Student: Here is a nanobody against thioredoxin from flowering plants. How does the starting design sit?

Target: MGANFSMVESESGPSRVVIDFSATWCGPCQFIEPTFKELSSKYTNVDFVKIDVDELEAVAQEFAVEAMPTFIFVKKGKVVDKVVGARKDELQTKIEKHRT

Starting nanobody: EVQLVESGGGLVQAGGSLRLFCAASGFDLNNHPLAWLRQAPGKRREWVALIFGNGGTVYADSVKDRFTISRDNAKNTVSLQMNSLKPEDTAIYFCARLGAFEPSLWGQGTQVTVSS

Co-folded model of the target and the binder:
């Protein structure tokens, strides 16, 4: 059973999404949150979303999230990559890799 | 002062359709990701559909091809079109604005009852 992504294509091309699975009790999530916000301002062609795993537990399970934070990269309706943990450099590197 | 209000719930026969609405007040819902969830009596709350700020959608397998989530920026609403309804779709349906840099915001819920 997997996540099913559906996008309306436009002349600006298919959307890219980075999903931050986090929790309010998660120290590493708090540590990387300013970086996540900063990156969202820099890469405006990518949609940055935060999902609280305690509020949306079933979605986190669907994406096989087992540690927080986990960043899931979605491109053209498919999961294309992930970053596990508060790894700032890896997060930015993978955003750059997948934003086009 | 900010809130989400669900509407459009009711009683419908199996095979029928309903359209739920989630209206935001006190803030613009535009570009915010929003989820629909549901909770049947005696069961855990489960997700139904997500819509992202860029228009992308994700559906639970149990509702795929029957439900469609969409956004109406002019009315500051997100809706859930529910077709081919089954008794197992009976639940209280909630909408929630997902937080990126703010806490999540939840509506109060609207009852959907599907009779056989």
């Amino acid at each position: 059973m997997g996540a099913n992504f559906s996008m309306v294509e436009s002349e600006s091309g298919p959307s890219r999404v980075v999903i931050d699975f986090s929790a309010t009790w998660c120290g590493p999530c708090q540590f990387i949150e300013p970086t996540f916000k900063e990156l969202s301002s820099k890469y405006t062609n990518v949609d940055f979303v935060k999902i609280d795993v305690d509020e949306l537990e079933a979605v986190a399970q669907e994406f096989a999230v087992e540690a927080m934070p986990t960043f899931i990269f979605v491109k053209k309706g498919k999961v294309v990559d992930k970053v596990v943990g508060a790894r700032k450099d890896e997060l930015q590197t993978k955003i750059e890799k997948h934003r086009t | 002062e900010v809130q989400l209000v669900e509407s459009g719930g009711g009683l419908v026969q199996a095979g029928g359709s309903l359209r739920l609405f989630c209206a935001a007040s006190g803030f613009d819902l535009n570009n915010h990701p929003l989820a629909w969830l549901r909770q049947a009596p005696g069961k855990r709350r489960e997700w139904v559909a997500l819509i992202f700020g860029n228009g992308g959608t994700v559906y639970a397998d149990s509702v795929k091809d029957r439900f469609t989530i969409s956004r109406d920026n002019a009315k500051n609403t997100v809706s859930l079109q529910m077709n081919s309804l089954k008794p197992e779709d009976t639940a209280i349906y909630f909408c929630a604005r997902l937080g990126a840099f703010e806490p999540s915001l939840w509506g109060q819920g609207t009852q959907v009852t599907v009779s056989s």

Tutor: Its CDR2 and CDR3 loops cover target strands and nearby loops, with framework support. Numbering sequentially along each chain, rather than by an antibody scheme, binder Phe52 rests on target Val17, Ile19 and Val49, while binder Leu37 and Leu98 meet target Leu56. All structures and outcomes here are predictions, with no measured affinities behind them.

Student: What happens with Gly53 to Arg, Gly56 to Ser, Thr57 to Ala and Val58 to Leu in the binder's CDR2?

Tutor: This mutant comes out ahead in the prediction and becomes the current lead. Arg53 keeps the backbone hydrogen bond to target Asp47, packs against it and also bonds to the target's Val46 backbone. Ser56 gains contact with target Met7, while Ala57 touches little. The longer Leu58 reaches target Phe63 as well as Phe5, plausibly burying more hydrophobic surface, though no substitution can take sole credit.

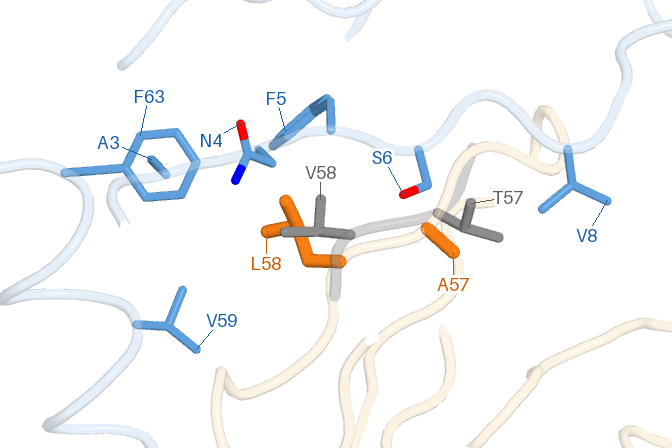
Binder Val58 to Leu and Thr57 to Ala near target Phe5, Ser6 and Phe63, with old side chains gray, new ones orange and target residues blue. Throughout, dashed lines are the polar contacts of just the one model drawn; a bond that most other predictions lack is treated as absent in the text.

Student: And Asn54 to Ser in that loop?

Tutor: It is predicted to be harmless but no gain, so the current lead stays. Packing on target Ser15 gives way to a backbone hydrogen bond with target Ser10, apparently an even trade.

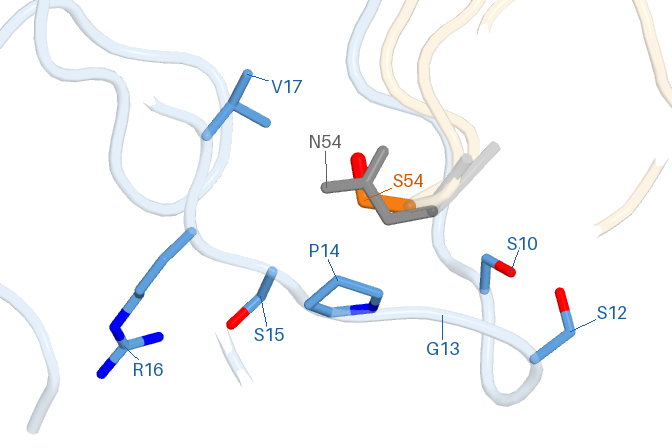
Binder Asn54 to Ser near target Ser10 and Ser15.

Student: What about Leu50 to Asn, Asn54 to Val, Gly55 to Arg and Leu58 to Phe, all in CDR2?

Tutor: Together they are expected to hurt badly. No reliable binding arrangement emerges, so there are no new contacts to explain the drop.

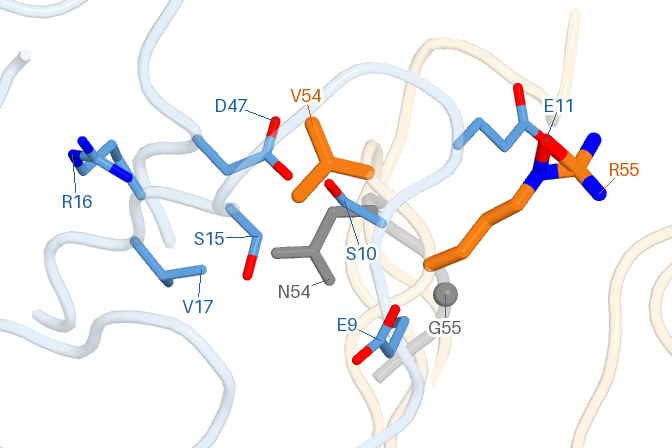
Binder Asn54 to Val and Gly55 to Arg near target Ser10, Ser15 and Asp47.

Student: How do Pro33 to Ala in CDR1 and Ser104 to Met in CDR3 fare?

Tutor: The pair is predicted to stabilize the complex, and both carry forward. Ala33 sits on target Val49, as proline did. Met104 exchanges serine's hydrogen bond to target Glu55 for packing against it. A long nonpolar side chain may cover that patch better, but the alanine could contribute too.

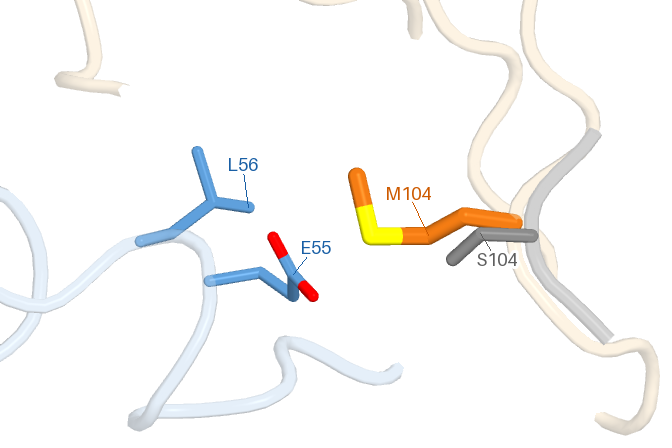
Binder Ser104 to Met beside target Glu55 and Leu56.

Student: Does Asn54 to Ser behave differently in this background?

Tutor: It comes out level in the prediction and is not kept. Asparagine here hydrogen-bonds to the backbone of target Ser10 and Pro14. Serine still bonds to Ser10 but only packs on Pro14, and binder Arg53 loses a salt bridge with target Asp47, at no evident cost.

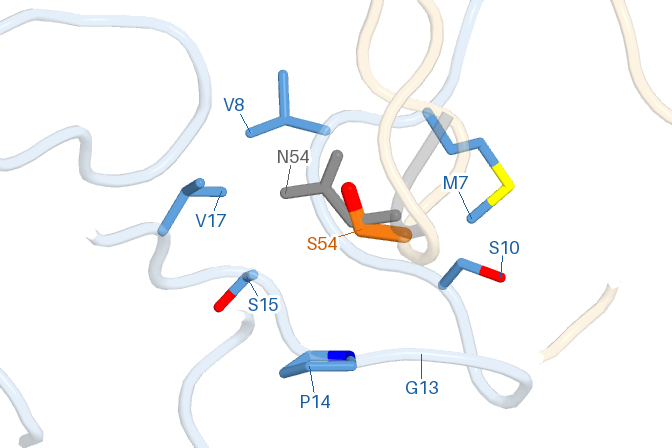
Binder Asn54 to Ser near target Ser10 and Pro14.

Student: What of Gly55 to Lys in CDR2 with Gly99 to Ile in CDR3?

Tutor: They are predicted to be harmful. Lys55 merely grazes target Glu9, and Ile99 loses glycine's backbone-to-backbone hydrogen bond with target Lys50. A branched side chain may keep the chains from approaching closely, though the lysine could share the blame.

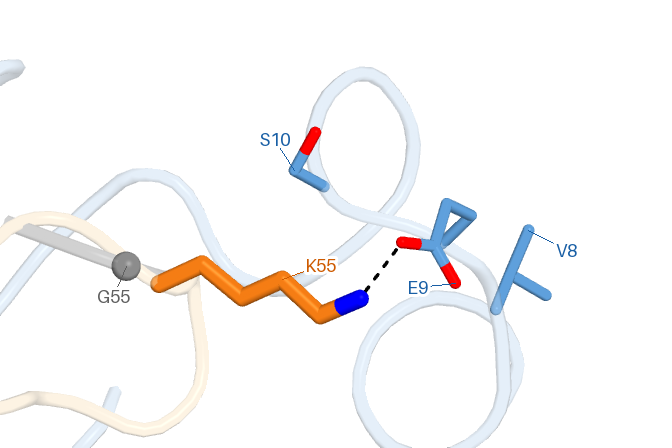
Binder Gly55 to Lys near target Val8, Glu9 and Ser10.

Student: And Phe101 to Thr in CDR3?

Tutor: That is expected to help, and it joins the current lead. Phenylalanine lay against Lys37 and Ser40 on a target helix. Threonine packs on target Glu33 and Lys37 and gains a backbone hydrogen bond to target Lys50. A small polar residue probably suits these charged surroundings and lets the loop settle against the strand.

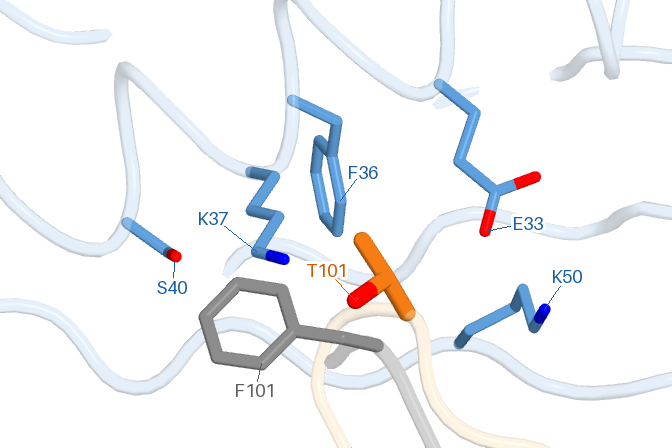
Binder Phe101 to Thr among target Glu33, Lys37, Ser40 and Lys50.

Student: How about Phe52 to Gly with Asn54 to Arg in CDR2?

Tutor: The predicted effect is roughly neutral, so neither is adopted. Gly52 gives up the ring's packing on target Phe5, Val17, Ile19 and Val49, and Arg54 leaves target Gly13 and Pro14 for Asn45. The nanobody shifts, and new contacts from framework Arg44 and Arg45 to target Ala58, Gln61 and Leu56 may compensate.

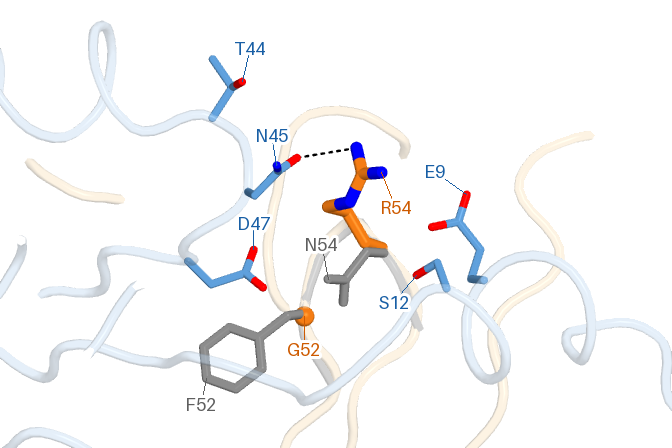
Binder Asn54 to Arg and Phe52 to Gly near target Asn45 and Asp47, with the old binder laid onto the new pose.

Student: What do Gly55 to Ile and Leu58 to Tyr do there?

Tutor: This mutant comes out behind in the prediction. Ile55 only brushes the target, while Tyr58 leaves target Phe5 and Phe63 for Gly77. Binder Ala57 also loses its backbone pairing with target Ser6. Tyrosine may be too large for the spot leucine fills.

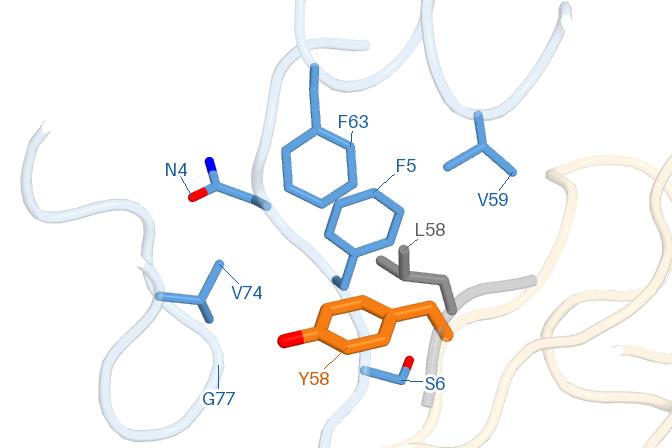
Binder Leu58 to Tyr near target Phe5, Phe63 and Gly77.

Student: And Asn54 to Ser, now that binder Thr101 is present?

Tutor: Here it is expected to hurt. Asparagine packs on target Gly13 and Pro14 and bonds to the Pro14 backbone, whereas serine makes only glancing contacts. Binder Ala57 switches its pairing from target Ser6 to Val8. Given the earlier ties, serine's effect seems to depend on the rest of the design.

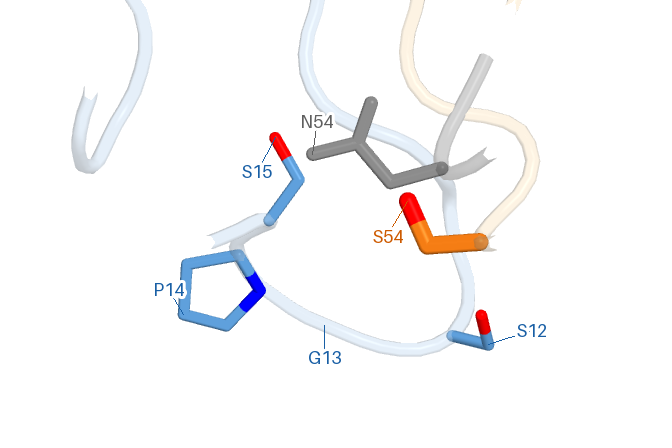
Binder Asn54 to Ser beside target Gly13 and Pro14.

Student: What about Ala33 to Leu, Gly55 to Gln, Ala57 to Thr and Ala100 to Tyr, across the three CDRs?

Tutor: They are predicted to destabilize the complex severely, leaving no trustworthy pose. The alanines at 33, 57 and 100 sat against target Val49, Ser6 and Phe48, respectively. Every substitution adds bulk, so crowding is plausible, but the culprit is unknown.

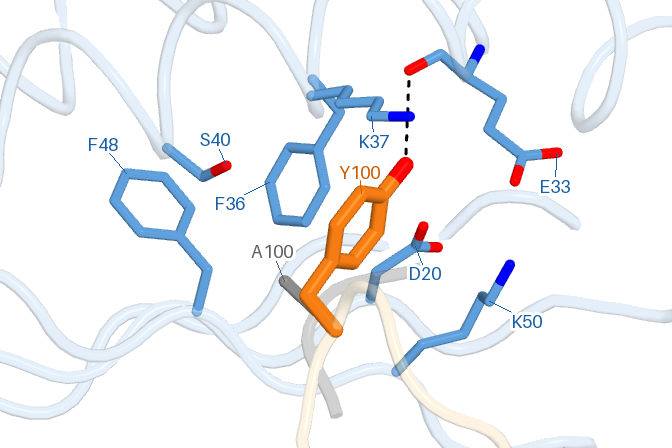
Binder Ala100 to Tyr near target Phe36, Phe48 and Lys50.

Student: And Phe52 to His alone?

Tutor: It falls far behind in the prediction. Histidine keeps target Val17 but trades Phe5, Ile19 and Val49 for the polar Ser15 and Asp47. The nanobody shifts, and binder Ala33 leaves target Val49. A polar ring probably suits this hydrophobic patch poorly. Since the mutant with glycine here held level, losing phenylalanine may not be the whole explanation.

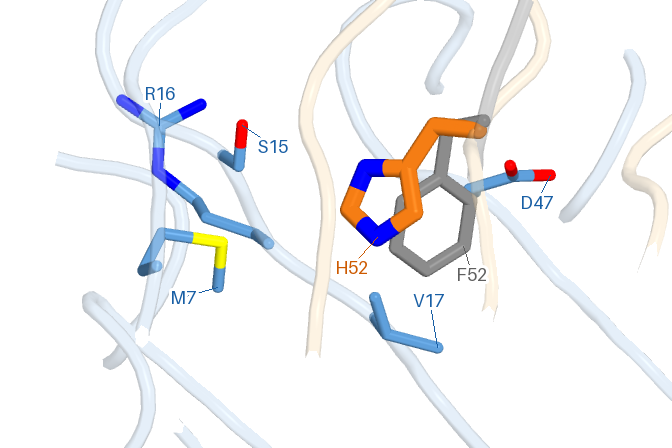
Binder Phe52 to His near target Ser15, Val17 and Asp47, with the old binder laid onto the new pose.

Student: What of Arg53 to Pro and Asn54 to Gln in CDR2, with Gly99 to Ile and Met104 to Leu in CDR3?

Tutor: The set is predicted to be very harmful. Proline, which has no backbone NH, loses the hydrogen bond to target Asp47, and Gln54 leaves target Pro14 for Ser10, Ser15 and Asp47. Ile99 again loses the bond to target Lys50, while Leu104 keeps target Glu55 but not Leu56. Framework salt bridges to target Glu55 and Glu57 also go, so the damage may be cumulative.

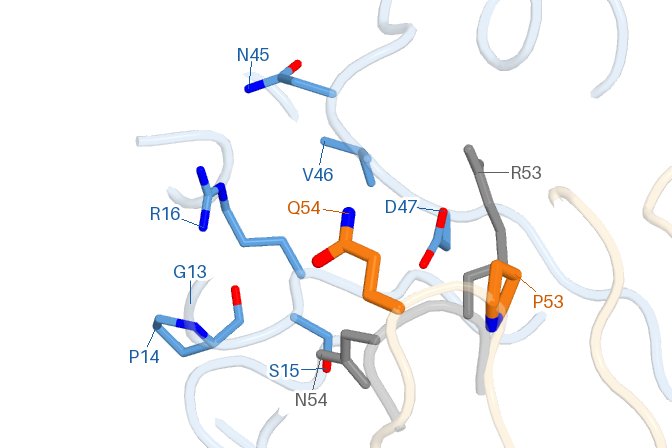
Binder Asn54 to Gln and Arg53 to Pro near target Pro14, Ser15 and Asp47.

Student: How does Asp28 to Thr in CDR1 do with Asn54 to Ser?

Tutor: The prediction puts it behind the current lead. Neither residue at 28 makes lasting target contact. Ser54 bonds to target Ser10 and Ser12 but loses asparagine's hold on Gly13 and Pro14. Serine alone also trails in this background, making it the likelier cause.

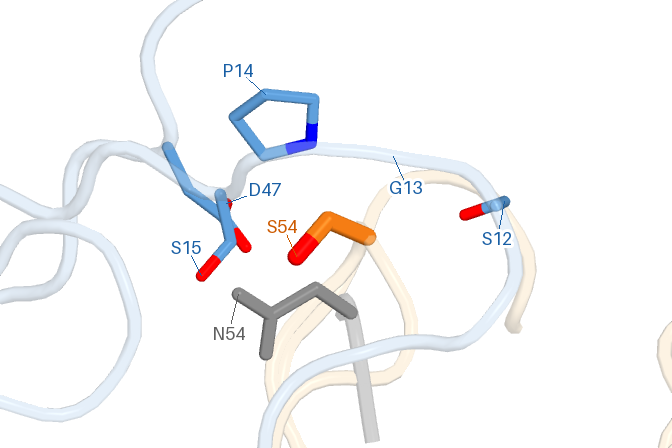
Binder Asn54 to Ser near target Ser12, Gly13 and Pro14.

Student: And Ser56 to Ile in CDR2?

Tutor: That substitution is expected to hurt. Serine lightly touches target Ser6 and Val8, while isoleucine packs on target Gly77, and binder Trp47 gains contact with target Glu62. These contacts don't explain the loss.

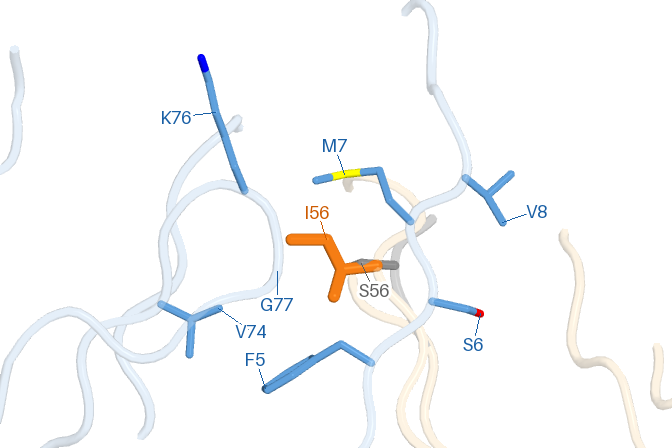
Binder Ser56 to Ile near target Ser6, Val8 and Gly77.

Student: What about Ala33 to Thr, Arg53 to Leu, Tyr59 to Val and Leu98 to Pro, across the three CDRs?

Tutor: They are predicted to destabilize the complex greatly. Thr33 stays on target Val49, and Val59 gains backbone pairing with target Ser6. However, Leu53 keeps target Asp47 while losing Pro14, and both Pro98 and binder Trp47 lose target Leu56. Uncovering that leucine may matter, though no single cause is isolated.

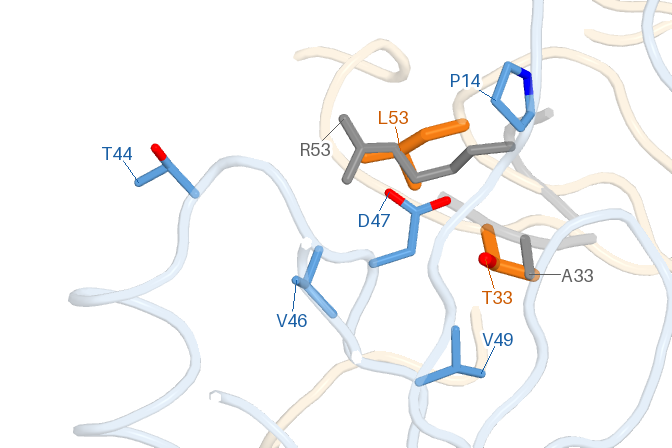
Binder Arg53 to Leu and Ala33 to Thr near target Pro14, Asp47 and Val49.

Student: Which design is best overall?

Tutor: The one carrying Ala33, Arg53, Ser56, Ala57, Leu58, Thr101 and Met104. It comes out far ahead of the start in the prediction, with moderate confidence in its modelled interface.

Final nanobody: EVQLVESGGGLVQAGGSLRLFCAASGFDLNNHALAWLRQAPGKRREWVALIFRNGSALYADSVKDRFTISRDNAKNTVSLQMNSLKPEDTAIYFCARLGATEPMLWGQGTQVTVSS

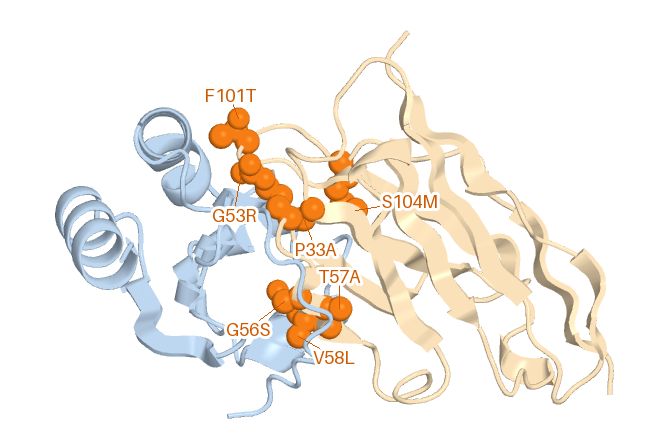
The whole final complex, with the target pale blue, the binder pale orange and side chains that differ from the start as orange spheres.

Student: So what does this target want from a binder?

Tutor: The predictions favor hydrophobic cover in three places: binder Phe52 over the target's strand patch around Val17, Ile19 and Val49; binder Leu58 against target Phe5 and Phe63; and binder Leu37, Trp47, Leu98 and Met104 around target Leu56. Framework Arg44 and Arg45 complement target Glu57 and Glu55.

They also favor backbone hydrogen bonds, from binder Arg53 to target Asp47, binder Ala57 to target Ser6, and binder Gly99 and Thr101 to target Lys50, with binder Asn54 holding the target's Pro14 loop. Small, polar threonine is preferred to phenylalanine at binder position 101.

In the binder, the predictions argue against histidine at 52, isoleucine at 56 and, in the final background, serine at 54. Replacing Gly55 or Gly99, enlarging Ala33 or Ala100, and placing an aromatic at 58 or proline at 53 or 98 also look unfavorable, though that evidence comes only from combined substitutions.